Engineer: The site's most distinctive residue is an arginine on a target helix, faced by two binder glutamates and a binder arginine. The target is a phosphoribosyltransferase domain-containing protein from Nocardiopsaceae, possibly just one domain of it, and the design is an 81-residue minibinder.

The target sequence is MVVPITYRNGSEGQHSRDLRMYKKTPASEAARKNLTVLFRDFCMRHIRCVKNAAGVASFTHVAFVPSTKKPDQIHPLQALLTPTVQSLRRIDLGVNTDISAESREFNQDWFLLDRIPDPKPQTDVLLIDDTWVSGARAQSAAHRLKRAGARKVVTVVLARQLEPGFAPAQPLVKRITSSPFDRATCAVHEEDAAG

The starting binder is NEDFDDLDEEEYEELKEFVKRLFEFLFLSEDEIKKLDGMSAKEIIKKAIKMLKKYNDPEGLEYLRAFLRRMRRRRRRRRRR

Predicted starting complex, target first:
């Protein structure tokens, strides 16, 4: 199950700048704050809906999709959001560097995990990523988690990239820029309908 | 002493639901959240402060403090009338 918090069109707008600037060196503290507030506000308003739609009573674990371009570094997203999810047991995914960092295709061997630490009878995982374009990395990470014994994997992404100029996407883009909170609620519905 | 011993049932349930929401926001388990059902108002507030400090959530602490200030203000107004 995949839950986009927001949608974006191209690389324009404040949210797109925040997604670029929070992980730069030096990082924009305003961008880091904006993304943290976005994630916390989404969780406060919608986490009950997300759990109900996924059939999850409580998440037990959290994982972050690793950077395939900088696999030896803690992803800036993990550093940013760990305080918000620190009650969950963290799963650290490795990266198979034999697979191209530029790949856009699903690969079941892209991420590495021997076993889930401190497994529960119902090990339900919150998987977090910053951007969903093709979803190949996030889907590859979710697959590895399920192979390692996760029951449910719910993927939350800070933004899903929409294709500019695709006619069905144009009304959606307007809604996102005017009311991203309402769009996040509808994202649970879209997950059920399309994947 | 000031805050807890004379909450009516509506005030107690309002406090408990507010803290349950904070605990869901902290991603605490259903079992941990259910423990609030057996606690007094004083115990609920103490537990909420403990957990918000444990997970370093200063915004959640401020949100709790603002809620408690509103509740105390409403109670003082009722006593004056």
């Amino acid at each position: 199950m995949v839950v986009p918090i927001t949608y974006r069109n191209g690389s324009e707008g404040q949210h797109s700048r925040d997604l670029r600037m929070y992980k730069k060196t030096p990082a924009s503290e305003a961008a880091r704050k904006n993304l943290t507030v976005l994630f916390r506000d989404f969780c406060m308003r919608h986490i009950r809906c997300v759990k109900n739609a996924a059939g999850v009573a409580s998440f037990t674990h959290v994982a972050f999709v690793p950077s395939t371009k900088k696999p030896d570094q803690i992803h800036p997203l993990q550093a940013l959001l760990t305080p918000t999810v620190q009650s969950l047991r963290r799963i650290d995914l490795g990266v198979n560097t034999d697979i191209s960092a530029e790949s856009r295709e699903f690969n079941q061997d892209w991420f590495l995990l021997d076993r889930i630490p401190d497994p529960k009878p119902q090990t339900d995982v919150l998987l977090i990523d910053d951007t969903w374009v093709s979803g190949a990395r996030a889907q590859s990470a979710a697959h590895r988690l399920k192979r390692a014994g996760a029951r449910k994997v719910v993927t939350v992404v800070l933004a899903r990239q929409l294709e500019p100029g695709f006619a069905p996407a144009q009304p959606l883009v307007k809604r996102i820029t005017s009311s991203p909170f309402d769009r996040a609620t509808c994202a649970v519905h879209e997950e059920d309908a399309a994947g | 002493n000031e805050d807890f011993d004379d909450l009516d049932e509506e005030e107690y349930e309002e406090l408990k639901e507010f803290v349950k929401r904070l605990f869901e926001f902290l991603f605490l388990s259903e079992d941990e959240i259910k423990k609030l059902d057996g606690m007094s108002a004083k115990e609920i507030i103490k537990k909420a402060i403990k957990m918000l400090k444990k997970y370093n959530d200063p915004e959640g602490l401020e949100y709790l403090r603002a809620f408690l200030r509103r509740m105390r203000r409403r109670r003082r107004r009722r006593r004056r009338r």

Analyst: That arginine is target R48. All structures and effects here come from computed predictions, with nothing measured.

Engineer: Binder E17, on helix 1, forms a salt bridge with R48. What does E17->Y do?

Analyst: It underperforms the starting design in silico, and no reliable pose emerges. Tyrosine is neutral, so losing the charge pair is a likely cause.

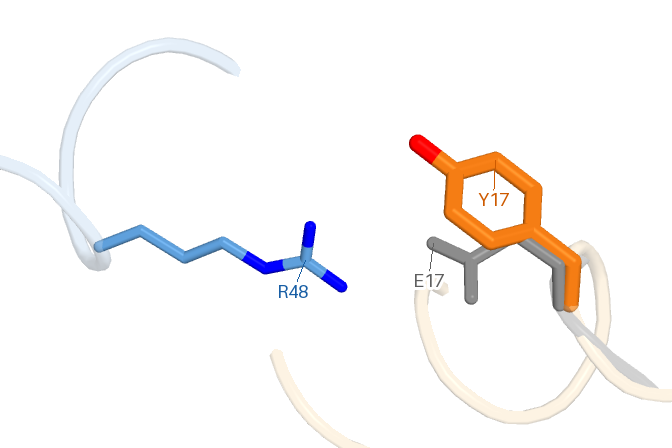
E17->Y is laid onto the earlier design's pose beside R48, with the old side chain gray, the new one orange and the target blue. Dashes in these pictures mark polar contacts in a single prediction; the description keeps to bonds found in a majority of the models.

Engineer: Binder E24, on the same helix, also pairs with target R48. What about E24->Y?

Analyst: The predicted effect is strongly negative. The binder cannot be placed with confidence, but a bulky neutral ring may be a poor replacement for the acid here.

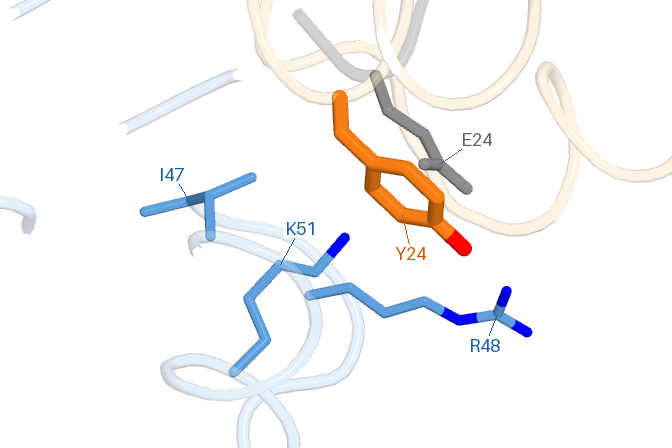
E24->Y is shown with target I47, R48 and K51.

Engineer: Binder loop residue F27 nestles among target C43, I47, F59, V85, L88 and L126, with a backbone hydrogen bond to S87. How does F27->L fare?

Analyst: It is predicted to diminish binding, and its pose is uncertain. Leucine is hydrophobic too, but probably fills this pocket less completely than the aromatic ring.

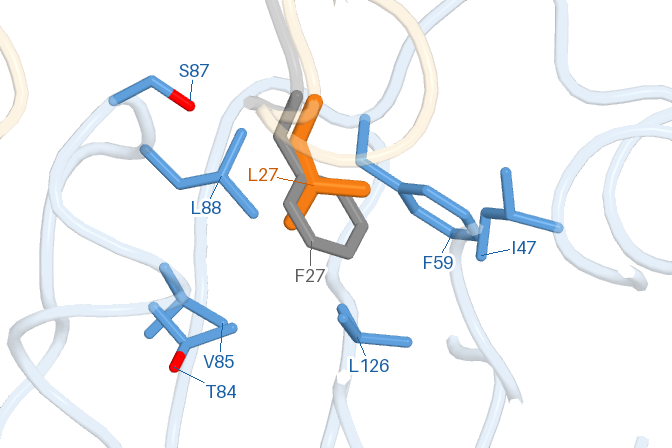
F27->L is shown with target I47, F59, T84, V85, S87, L88 and L126.

Engineer: Suppose E17->I replaces the acid that pairs with target R48.

Analyst: That candidate underperforms in silico, with no dependable pose. Aromatic and aliphatic replacements both fall short, which suggests that the negative charge matters.

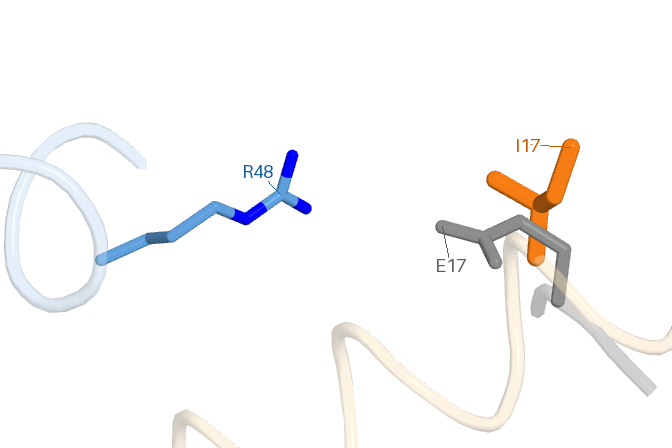
E17->I is shown with target R48.

Engineer: And E24->H, at the other salt bridge to R48?

Analyst: The prediction is essentially unchanged. Histidine hydrogen-bonds to target R48 and K51 and rests against R48, while binder R21 stops packing there. The new contacts may offset the lost charge pair. The starting binder remains the best design so far.

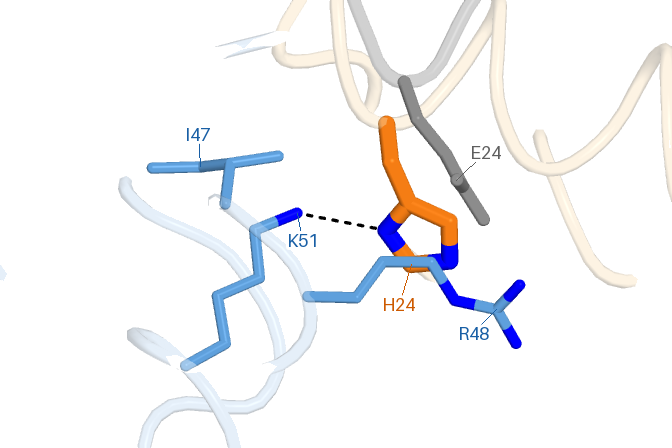
E24->H is shown with target I47, R48 and K51.

Engineer: Binder Y55, on helix 3, lies against target Q86 and S87, with a backbone hydrogen bond to Q86. What happens with Y55->I?

Analyst: The predicted effect is neutral. Isoleucine keeps the backbone bond but loses the packing, so the tyrosine ring seems dispensable.

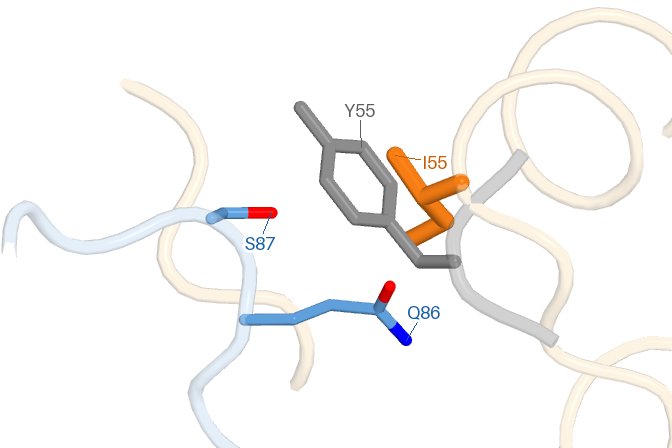
Y55->I is shown with target Q86 and S87.

Engineer: Its neighbor K54 only grazes target Q86. What about K54->R?

Analyst: It performs about the same in silico. Arginine keeps the charge and the faint contact, so the target probably sees little difference.

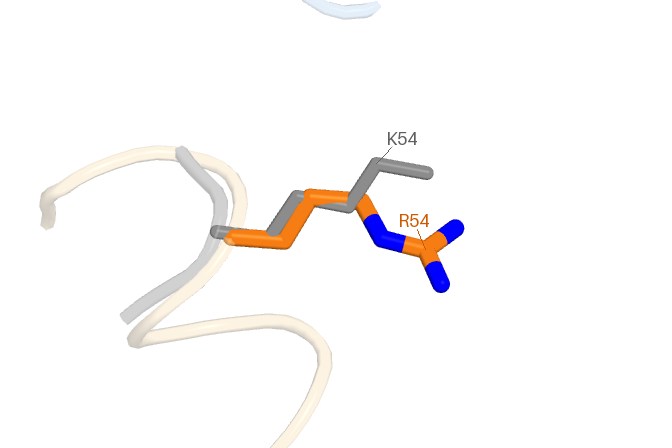
K54->R is shown with no target residue near enough to draw.

Engineer: Binder S29 sits in a loop, just brushing target S58. What does S29->L do?

Analyst: Predicted binding holds level. Leucine skims target S58, F59 and T60, apparently too lightly to bury much of its hydrophobic surface.

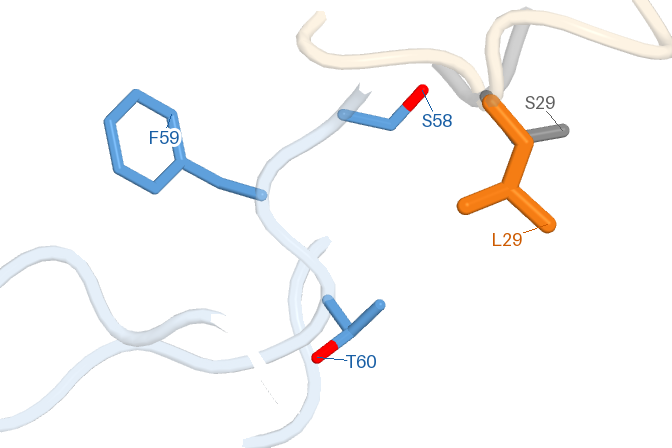
S29->L is shown with target S58, F59 and T60.

Engineer: What if E24->K reverses the charge in that salt bridge with target R48?

Analyst: It is predicted to diminish binding sharply, and no trustworthy pose results. Lysine would bring a positive charge near target R48 and K51, plausibly turning attraction into repulsion.

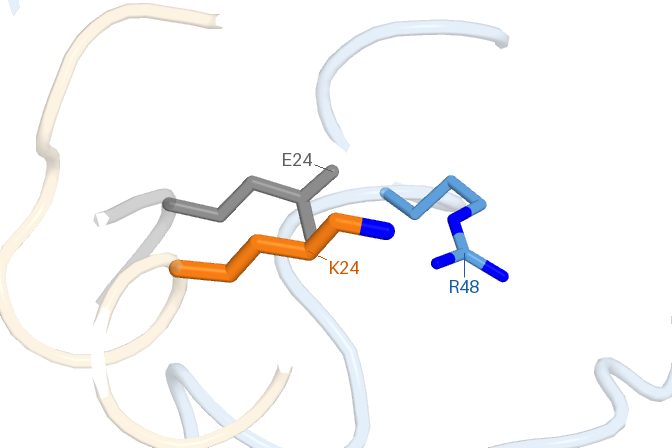
E24->K is shown with target R48.

Engineer: E24->Q swaps the same R48 partner for an amide of similar shape. How does that compare?

Analyst: The predicted effect is negative, though less so than with lysine or tyrosine, and the pose is unresolved. Shape alone seems insufficient. Glutamine presumably loses the charge without making up for it as histidine does.

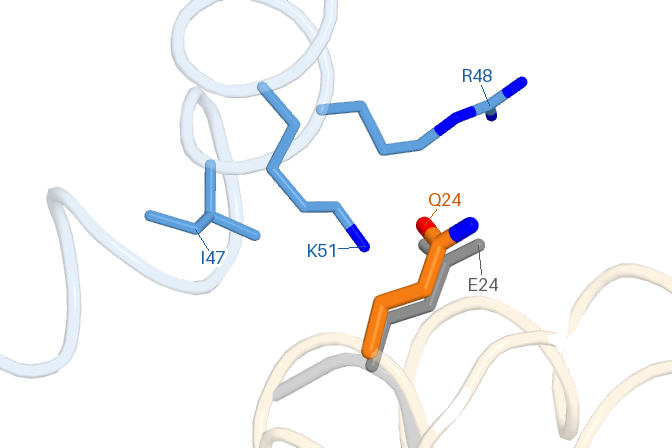
E24->Q is shown with target I47, R48 and K51.

Engineer: Back at binder S29, with its light touch on target S58, what about S29->E?

Analyst: There is no appreciable predicted change. Glutamate forms a salt bridge with target R89, but such a pair at the interface edge may barely repay the cost of shedding water. It is not carried forward.

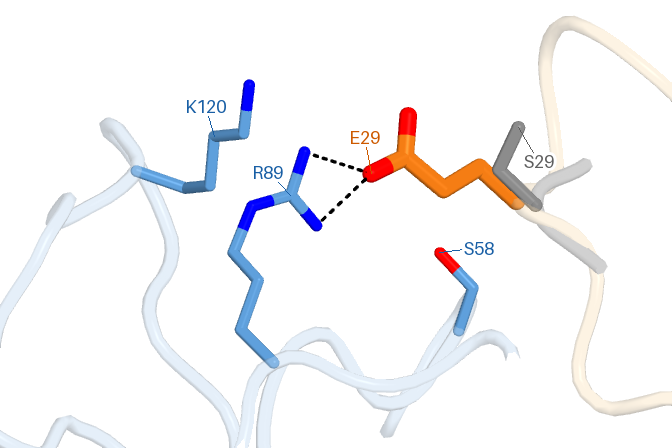
S29->E is shown with target S58, R89 and K120.

Engineer: Y55->L replaces the tyrosine lying against target Q86 and S87. What is the result?

Analyst: It outperforms the starting binder by a wide margin in silico and becomes the best design so far. Leucine keeps the backbone bond and packing with Q86, but leaves S87. Its shape may suit Q86 better than tyrosine's ring or isoleucine's branch near the backbone, though the contacts alone don't explain so large a gain.

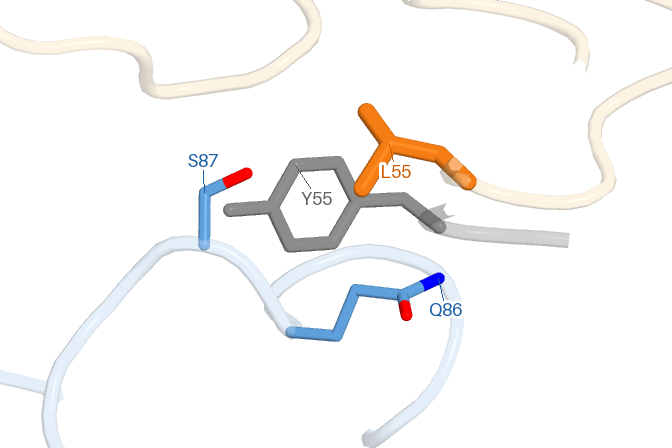
Y55->L is shown with target Q86 and S87.

Engineer: With L55 in place, consider K53->R, on helix 3, where the lysine has no persistent target contact.

Analyst: The candidate ties with the best design so far in silico. Arginine makes no lasting contact either, which fits a conservative substitution away from the interface.

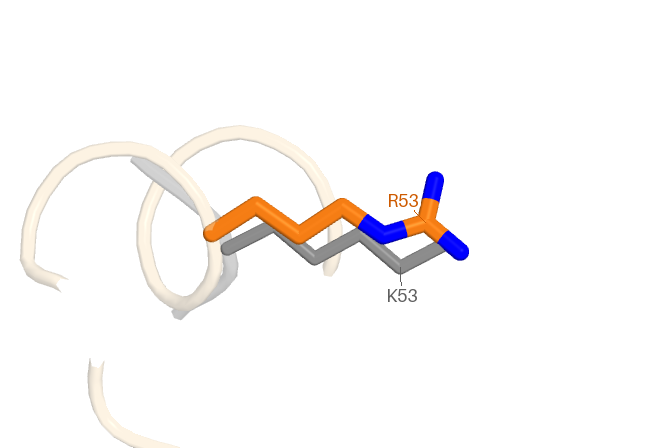
K53->R is shown with no target residue within drawing range.

Engineer: Binder E59, on helix 4, forms a salt bridge with target R40. What does E59->L do?

Analyst: The predicted effect is large and negative. Leucine packs against R40 but cannot balance its charge, and that contact is probably a poor trade for the salt bridge.

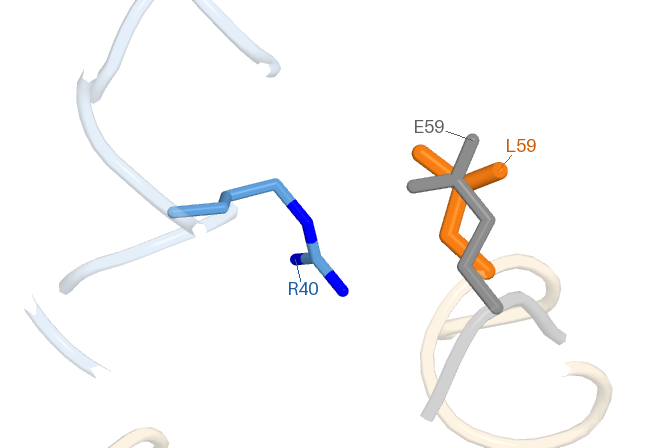
E59->L is shown with target R40.

Engineer: How about F27->Q, where the ring sits among target C43, I47, F59, V85, L88 and L126?

Analyst: It underperforms badly in silico, leaving no credible pose. A polar amide would find few hydrogen-bond partners among those side chains. Together with the leucine result, this suggests the pocket needs both bulk and hydrophobicity.

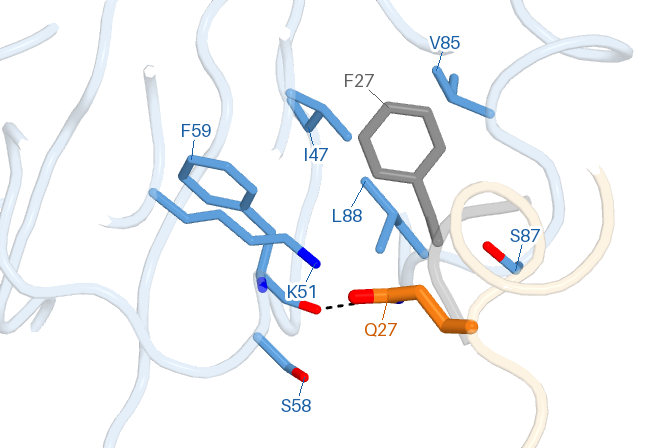
F27->Q is shown with target I47, K51, S58, F59, V85, S87 and L88.

Engineer: Binder F25, on helix 1, presses against target R40, C43 and M44. What happens with F25->I?

Analyst: The substitution is predicted to diminish binding greatly. Isoleucine still meets C43 and M44 but loses R40, and binder Y63 loses its packing against M44. A shorter, branched side chain may be unable to span this patch.

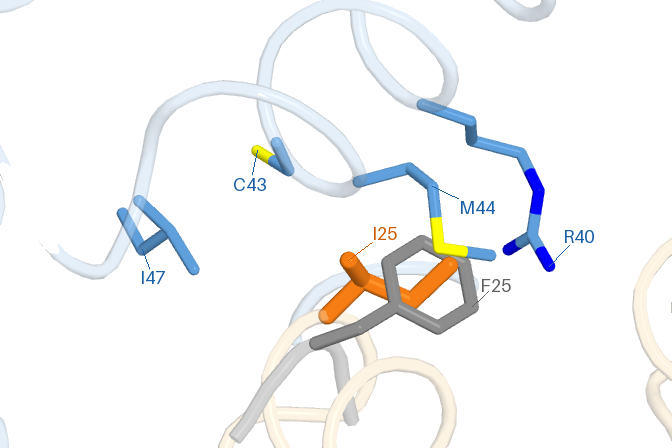
F25->I is shown with target R40, C43, M44 and I47.

Engineer: And F25->M, replacing the same ring against R40, C43 and M44?

Analyst: This is predicted to boost binding substantially, and it joins L55 in the best design so far. Methionine keeps the ring's partners, while binder F18, R21 and L22 now pack against target M44. Its long, flexible chain probably preserves the reach that isoleucine lacks while letting helix 1 settle closer.

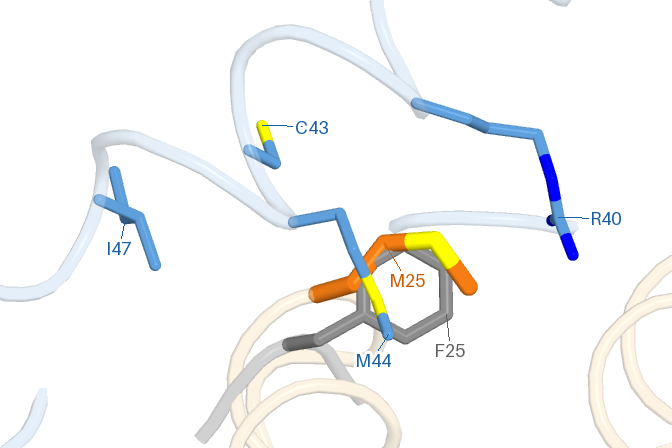
F25->M is shown with target R40, C43, M44 and I47.

Engineer: Binder E9, early in helix 1, has no stable contact with the target. What about E9->P?

Analyst: The predicted effect is negligible, so E9 stays. Proline makes no steady contact either, and although it often disrupts helices, it tends to be tolerated near their start.

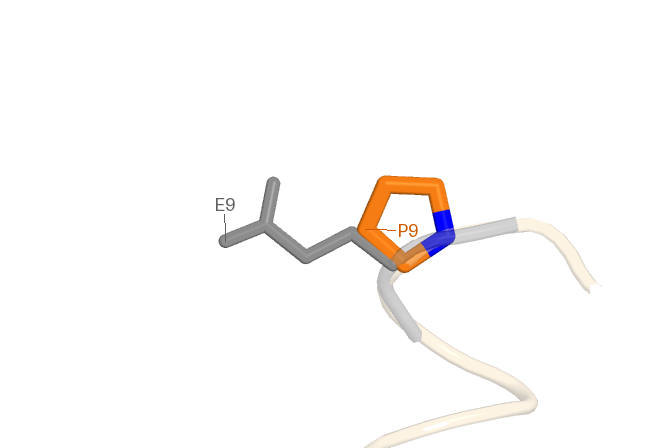
E9->P is shown with no target residue close enough to include.

Engineer: Which design comes out best overall?

Analyst: The one carrying F25->M/Y55->L. It far outperforms the start in silico, and its interface is predicted with confidence.

Its sequence is NEDFDDLDEEEYEELKEFVKRLFEMLFLSEDEIKKLDGMSAKEIIKKAIKMLKKLNDPEGLEYLRAFLRRMRRRRRRRRRR

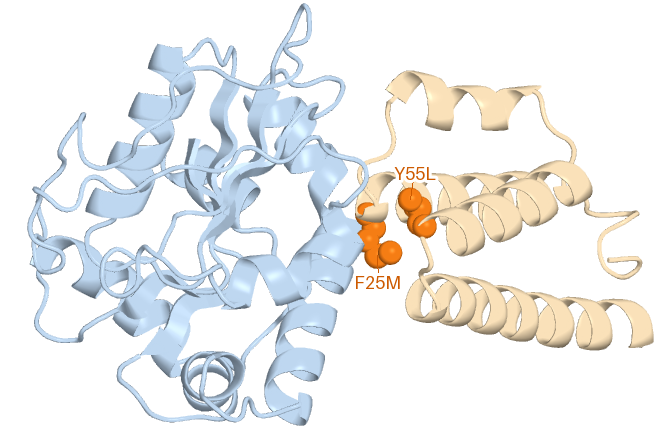
The final complex shows the target in pale blue, the binder in pale orange and the substituted side chains, M25 and L55, as orange spheres.

Engineer: What does this target want from a binder?

Analyst: The predictions favor a hydrophobic center flanked by acids. Binder F27 supplies a large aromatic ring to the pocket of target F39, C43, I47, F59, V85, L88 and L126. Position 25 does best with flexible methionine across target R40, C43 and M44, with binder F18, R21 and L22 also gathered around M44. Leucine is preferred at 55, against target Q86.

Around that center, the predictions favor glutamates at binder 17 and 24 for target R48, with histidine tolerated at 24. Near target R40, binder D57 makes the salt bridge in the final model. Binder E59 no longer shows one there, but its earlier result argues for keeping it.

They disfavor hydrophobic replacements at 17 and 59, lysine, tyrosine or glutamine at 24, isoleucine at 25, and smaller or polar side chains at 27. The substitutions tried at binder 9, 29, 53 and 54 make little predicted difference.